Researcher: Which surface does the binder cover on this DUF1364 domain-containing protein from Pseudomonadota?

The target: MTDLRKLARGQPCQLRLPGICNHDNETTVLAHVKAGWCGSSKPPDICGIWMCSNCHDVFDGRRYSEYSRTELDAEALRALTQQLVWYVRHGVVRW

The starting binder: SSEEEKEKAINEKLDTVKDNLEELGDEALSGKSKEEFKKKLEEIKNSKDYSVPKLFQILMEFLEALNKN

Predicted complex (target, then binder):
């Protein structure tokens, strides 16, 4: 059984915001997407995105950037869909 | 302008999402969920209504259904 939070450790940041990303794989966590999300429940881990600490802080609004909310959300959607393809190709998920 | 650059960057990300969705959908998405997600993406691009949070909601609901398998 794959622990997706453990799997995220050491992974390259999938968000990779230019000018923000520190490219420090040791800071990578499985970040849950909250912006524009309407559920009251925590999203399942399959919906998390590998983010370095800097990208995570900017995405969650803890740190200022010049990126609009729409830009951040679009990058996150790209990152999640790319990560799902990675999961399938590496046998992490099957359907 | 920087506004035009931002719009171009958003559209490029949505194009990448479309490519990832096609690749993923060949092996992963149910026909109904795949069509629903693609319809919303097309509507956003055609109308320039960048409702990215709604796309996330639809995708997350689809993934929850798959995770139960």

Modeller: Mainly the target's helix from Thr70 to Arg89, plus nearby residues including Trp37 and Trp95. The binder lays its first and third helices against it. Every structure and binding effect here is computed, not measured in a laboratory.

Researcher: The first step is N20K/E23D/E64P. Binder Asn20 hydrogen-bonds to target Thr81, Glu23 pairs with target Arg89, and Glu64 has no steady contact. Where does the variant land relative to the start?

Modeller: Far below it in the predictions, with no reliable pose. Proline may disrupt the third helix, but the causes can't be separated.

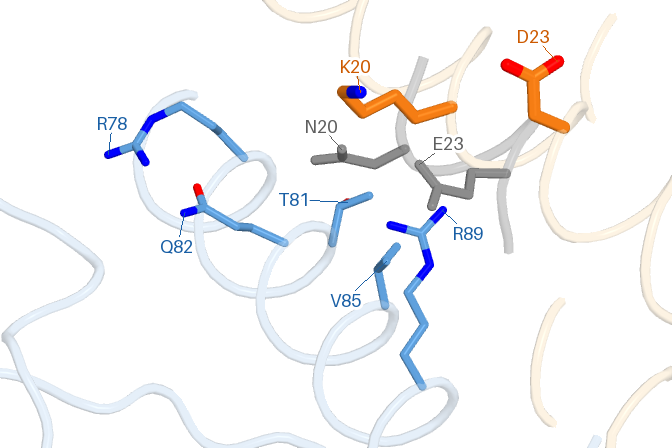
N20K and E23D near target Thr81 and Arg89, with old side chains gray, new ones orange and target residues blue. Each close-up shows one of several predicted models, with close polar atoms joined by dashes; the discussion ignores those that don't recur across predictions.

Researcher: Binder Phe56 rests on target Val33, Ala76 and Leu77. Would ordering F56R give me a better binder?

Modeller: Yes, a better predicted binder, so it becomes the incumbent. The pose shifts and arginine forms a salt bridge with target Asp73, which probably outweighs the like charge of target Arg69 nearby.

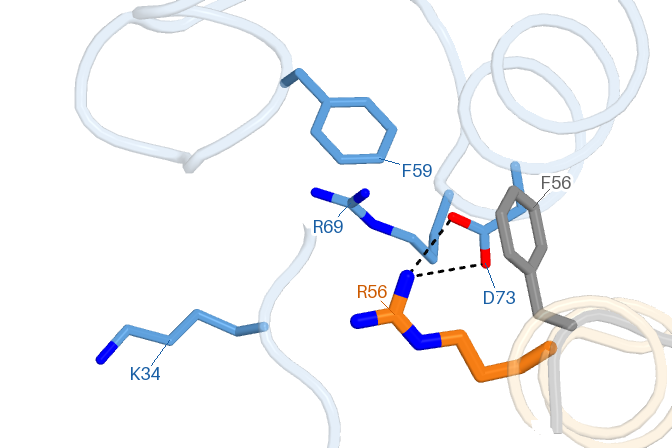
F56R near target Arg69 and Asp73, with the old binder overlaid on the new pose.

Researcher: Binder Lys6 leans on target Glu71. If I introduce K6R, does binding go down?

Modeller: No, predicted binding holds steady, and the incumbent stays. Arginine bonds to target Glu71 and the Glu66 backbone, as lysine does in the starting design.

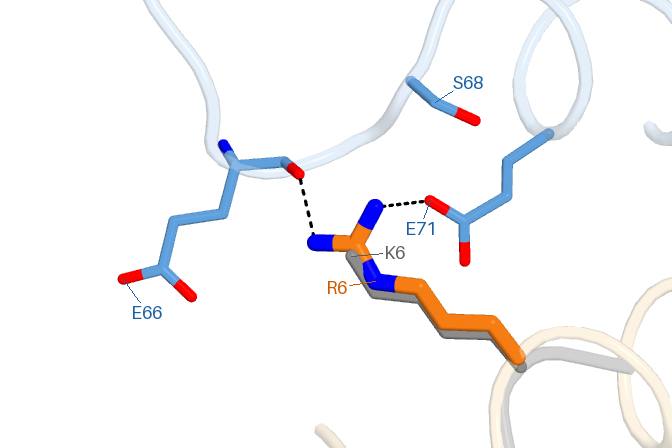
K6R near target Glu66, Ser68 and Glu71.

Researcher: Besides its hydrogen bond, binder Asn20 touches target Gln82 and Val85. Where does N20F land?

Modeller: Below the incumbent, as modelled. The ring touches the same residues but cannot hydrogen-bond to target Thr81, the likely cost.

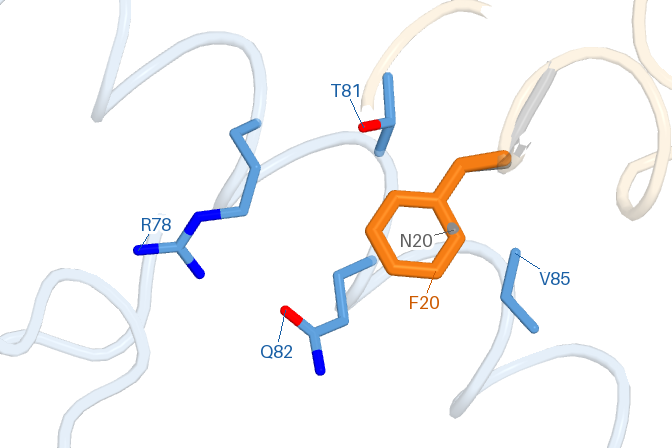
N20F near target Thr81, Gln82 and Val85.

Researcher: Would K6R/E27I/S33N give me a better binder? Its Lys6 meets target Glu71, Glu27 meets target Trp95, and Ser33 has no steady partner.

Modeller: Yes, by prediction, and all three carry forward. In a shifted pose, Ile27 lies against target Val88 and Arg89, Arg6 bonds as in its solo test, and Asn33 stays free. Nonpolar packing by isoleucine plausibly helps, though no variant isolates it.

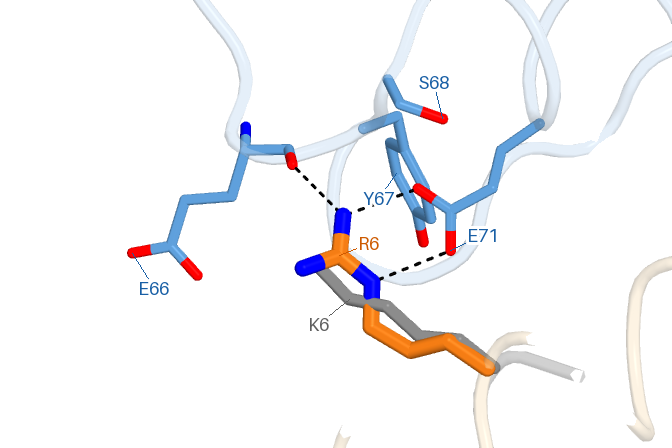
K6R near target Glu66 and Glu71.

Researcher: Binder Leu66 sits against target Trp95. Does L66W lower binding?

Modeller: No, it is expected to hold steady, so leucine stays. Tryptophan also reaches target Ile46, Val88 and Val93, and the contacts don't explain why that brings no gain.

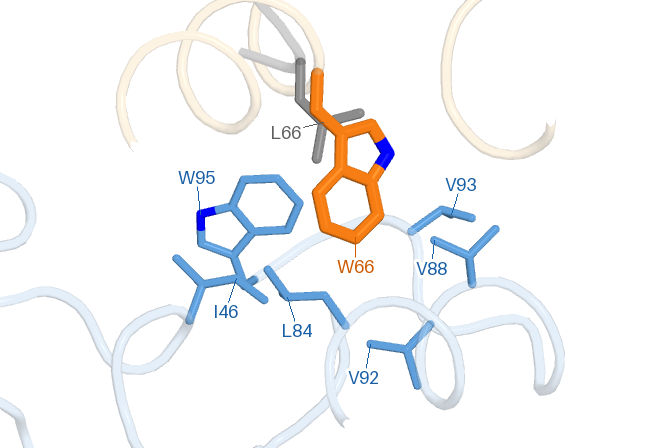
L66W among target Ile46, Val88, Val93 and Trp95.

Researcher: Where does N20Q/I27V/V52I land? Binder Asn20 bonds to target Thr81, Ile27 touches target Val88 and Arg89, and Val52 touches target Asp73 and Ala74.

Modeller: Its prediction falls below the incumbent. Ile52 adds target Thr70, but Gln20 lacks the hydrogen bond and Val27 only grazes target Val88. Either loss could matter.

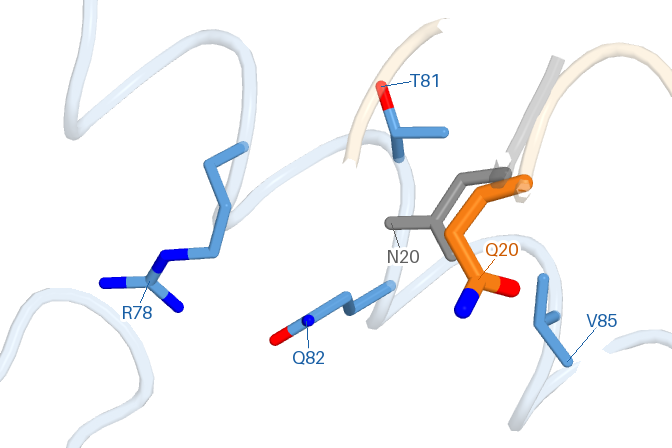
N20Q near target Thr81, Gln82 and Val85.

Researcher: Binder Glu23 touches target Val85 and pairs with Arg89. Would E23T be a better order?

Modeller: No, it models as equivalent and isn't kept. Threonine retains the Val85 contact without the salt bridge, suggesting that the bridge adds little.

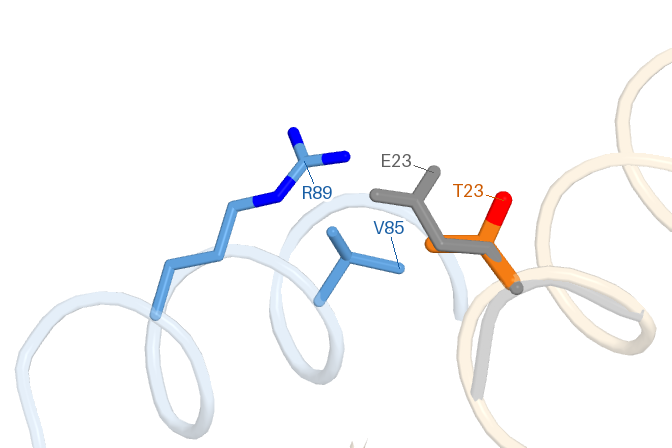
E23T beside target Val85 and Arg89.

Researcher: Binder Ala9 and Asn67 lack steady contacts, while Leu66 meets target Trp95. With A9R/L66W/N67K, does binding go down?

Modeller: No, predicted binding goes up, making this the incumbent. Arg9 pairs with target Glu71, Trp66 spreads over the same nonpolar patch as before, and Lys67 rests on target Trp95. Since L66W alone is neutral, the gain probably needs one or both new basic residues.

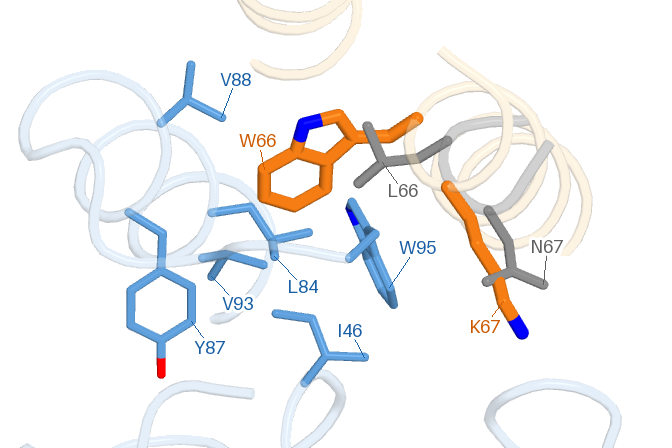
L66W and N67K near target Ile46, Val88, Val93 and Trp95.

Researcher: E23K reverses the binder's charge facing target Arg89, beside Val85. Where does it land?

Modeller: On par computationally, so glutamate stays. Lysine still touches target Val85 despite the like charge nearby, perhaps because water screens the repulsion.

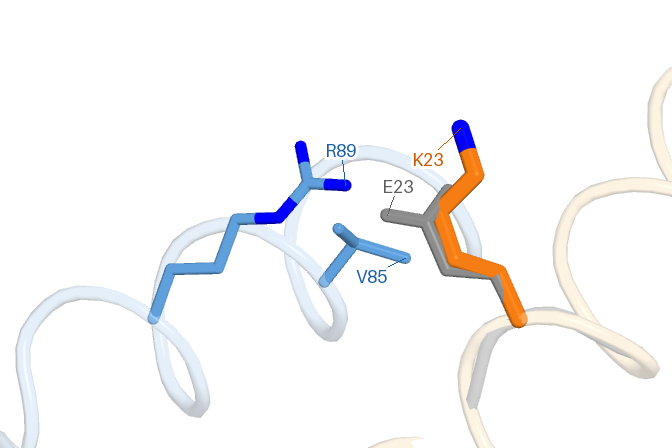
E23K beside target Val85 and Arg89.

Researcher: Binder Leu63 nestles against target Ile46 and Leu84. Would L63E give me a better binder?

Modeller: No, a worse one by prediction. The pose shifts and glutamate merely brushes target Pro44. That greasy patch probably rejects a charge, which is costly to strip of water.

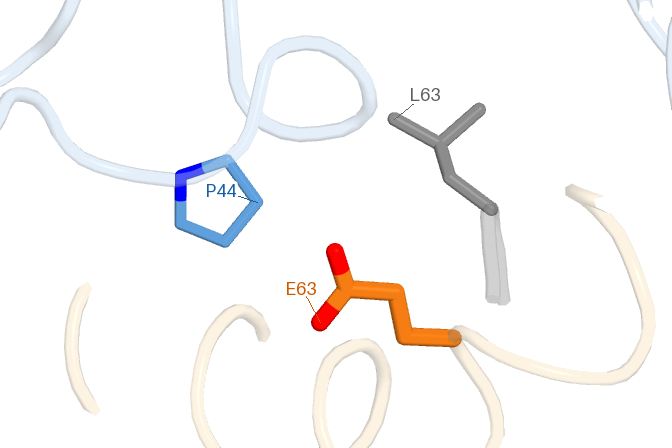
L63E near target Pro44, with the old binder overlaid on the new pose.

Researcher: Does I27L/M60P/K67Y lower binding? Binder Ile27 covers target Val85, Val88 and Arg89, Met60 touches target Cys38, and Lys67 touches target Trp95.

Modeller: Yes, modelled binding drops. On the target, Leu27 keeps only Arg89, Pro60 meets Trp37, and Tyr67 reaches Met1, Ile46 and Val93. Lost valine packing or a proline-strained helix could be responsible.

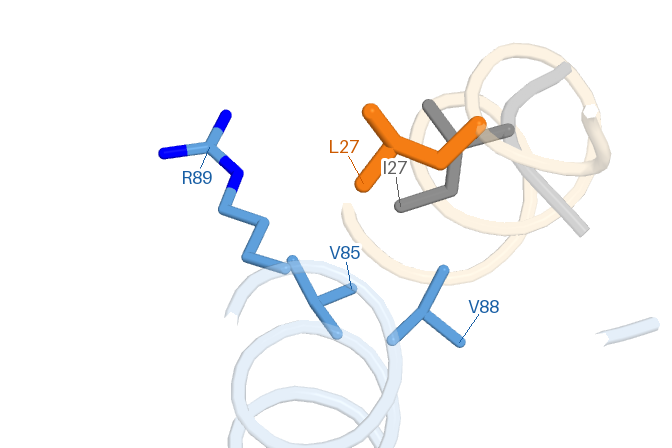
I27L near target Val85, Val88 and Arg89.

Researcher: Where does I27V/L59W/L63R land? Binder Leu59 meets target Leu80, Leu63 meets target Ile46 and Leu84, and Ile27 covers the same patch.

Modeller: Below the incumbent in the predictions. On the target, Val27 keeps only Val88, Trp59 spreads from Cys38 to Thr81, and Arg63 bonds to the Cys38 backbone. Position 63 again gives up its nonpolar partners, a plausible but unisolated cause.

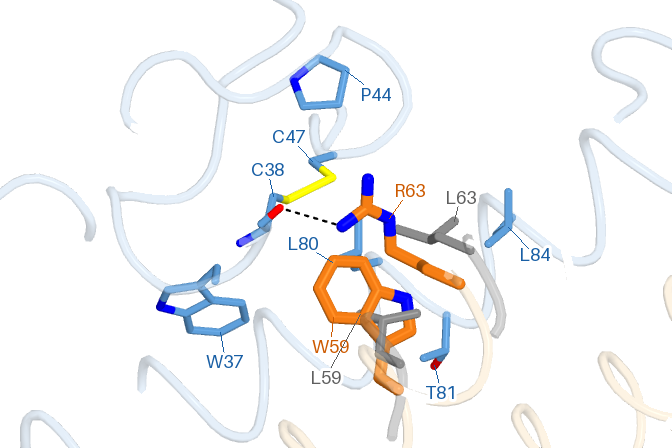
L59W and L63R near target Cys38, Cys47, Leu80 and Leu84.

Researcher: Would I10K/N20Y/L59H be a better order? Binder Ile10 touches target Thr70 and Glu71, Asn20 bonds to target Thr81, and Leu59 meets target Leu80.

Modeller: No, it is predicted to be far worse. Lys10 and Tyr20 find no steady partners, and His59 scarcely reaches target Thr81. Weakening all three sites together probably undoes the fit.

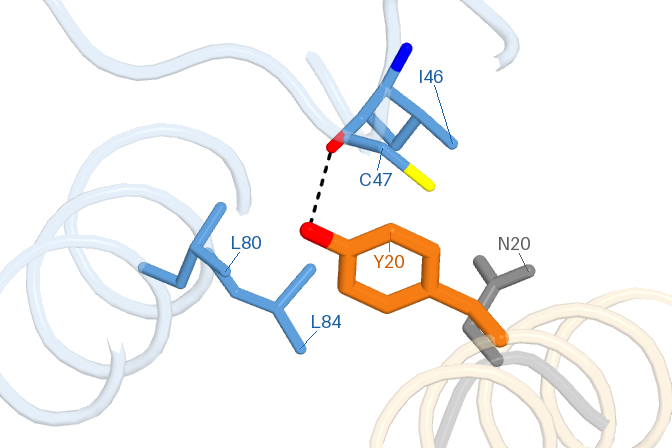
N20Y with target Ile46, Cys47, Leu80 and Leu84, the old binder overlaid on the new pose.

Researcher: Binder Leu14 touches target Ala74, Leu24 touches target Leu84 and Val85, and Arg56 now rests on target Trp37 and Leu77. Does L14E/L24R/R56L lower binding?

Modeller: Yes, predicted binding drops sharply, and no dependable pose emerges. Two charges placed against nonpolar surface are suspects, as is losing Arg56.

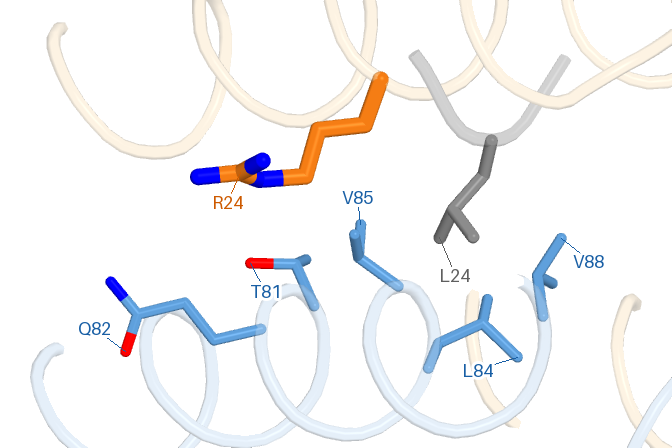
L24R near target Leu84, Val85 and Val88.

Researcher: Where does E23D alone land, shortening the binder side chain that reaches target Val85 and Arg89?

Modeller: On par, as computed, so the incumbent stays. Aspartate hardly reaches either, again suggesting a tolerant position. The opening step's collapse therefore more likely involves N20K or E64P.

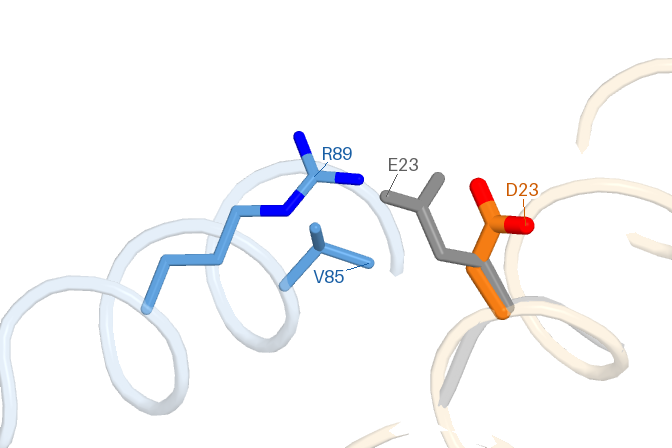
E23D beside target Val85 and Arg89.

Researcher: Which design is best overall?

Modeller: The one carrying K6R/A9R/E27I/S33N/F56R/L66W/N67K, predicted to be far better than the start, with a confidently modelled interface.

Its sequence: SSEEEREKRINEKLDTVKDNLEELGDIALSGKNKEEFKKKLEEIKNSKDYSVPKLRQILMEFLEAWKKN

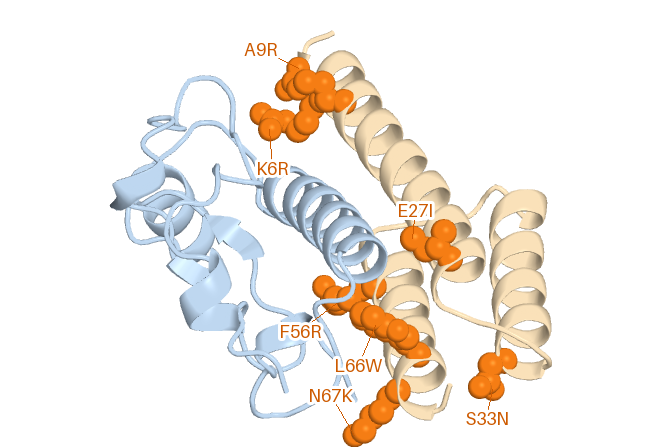
The final complex, target pale blue and binder pale orange, with side chains that differ from the start as orange spheres.

Researcher: What does this target want from a binder?

Modeller: The predictions favor basic residues at binder positions 6, 9 and 13, facing target Glu71 and Glu75. Arginine beats phenylalanine at 56, although its salt bridge is absent from the final model. Asparagine is favored at 20, bonding to target Thr81.

They also favor nonpolar cover for the target's Leu80, Leu84, Val85 and Val88, from binder Leu24, Ile27, Leu59 and Leu63, with Leu63 the only one tested alone. Position 66 accepts leucine or tryptophan, and 23 tolerates either charge. They disfavor an aromatic at 20 and a charge at 63 and, on evidence from combined mutations only, charges at 14 and 24 or proline in the third helix.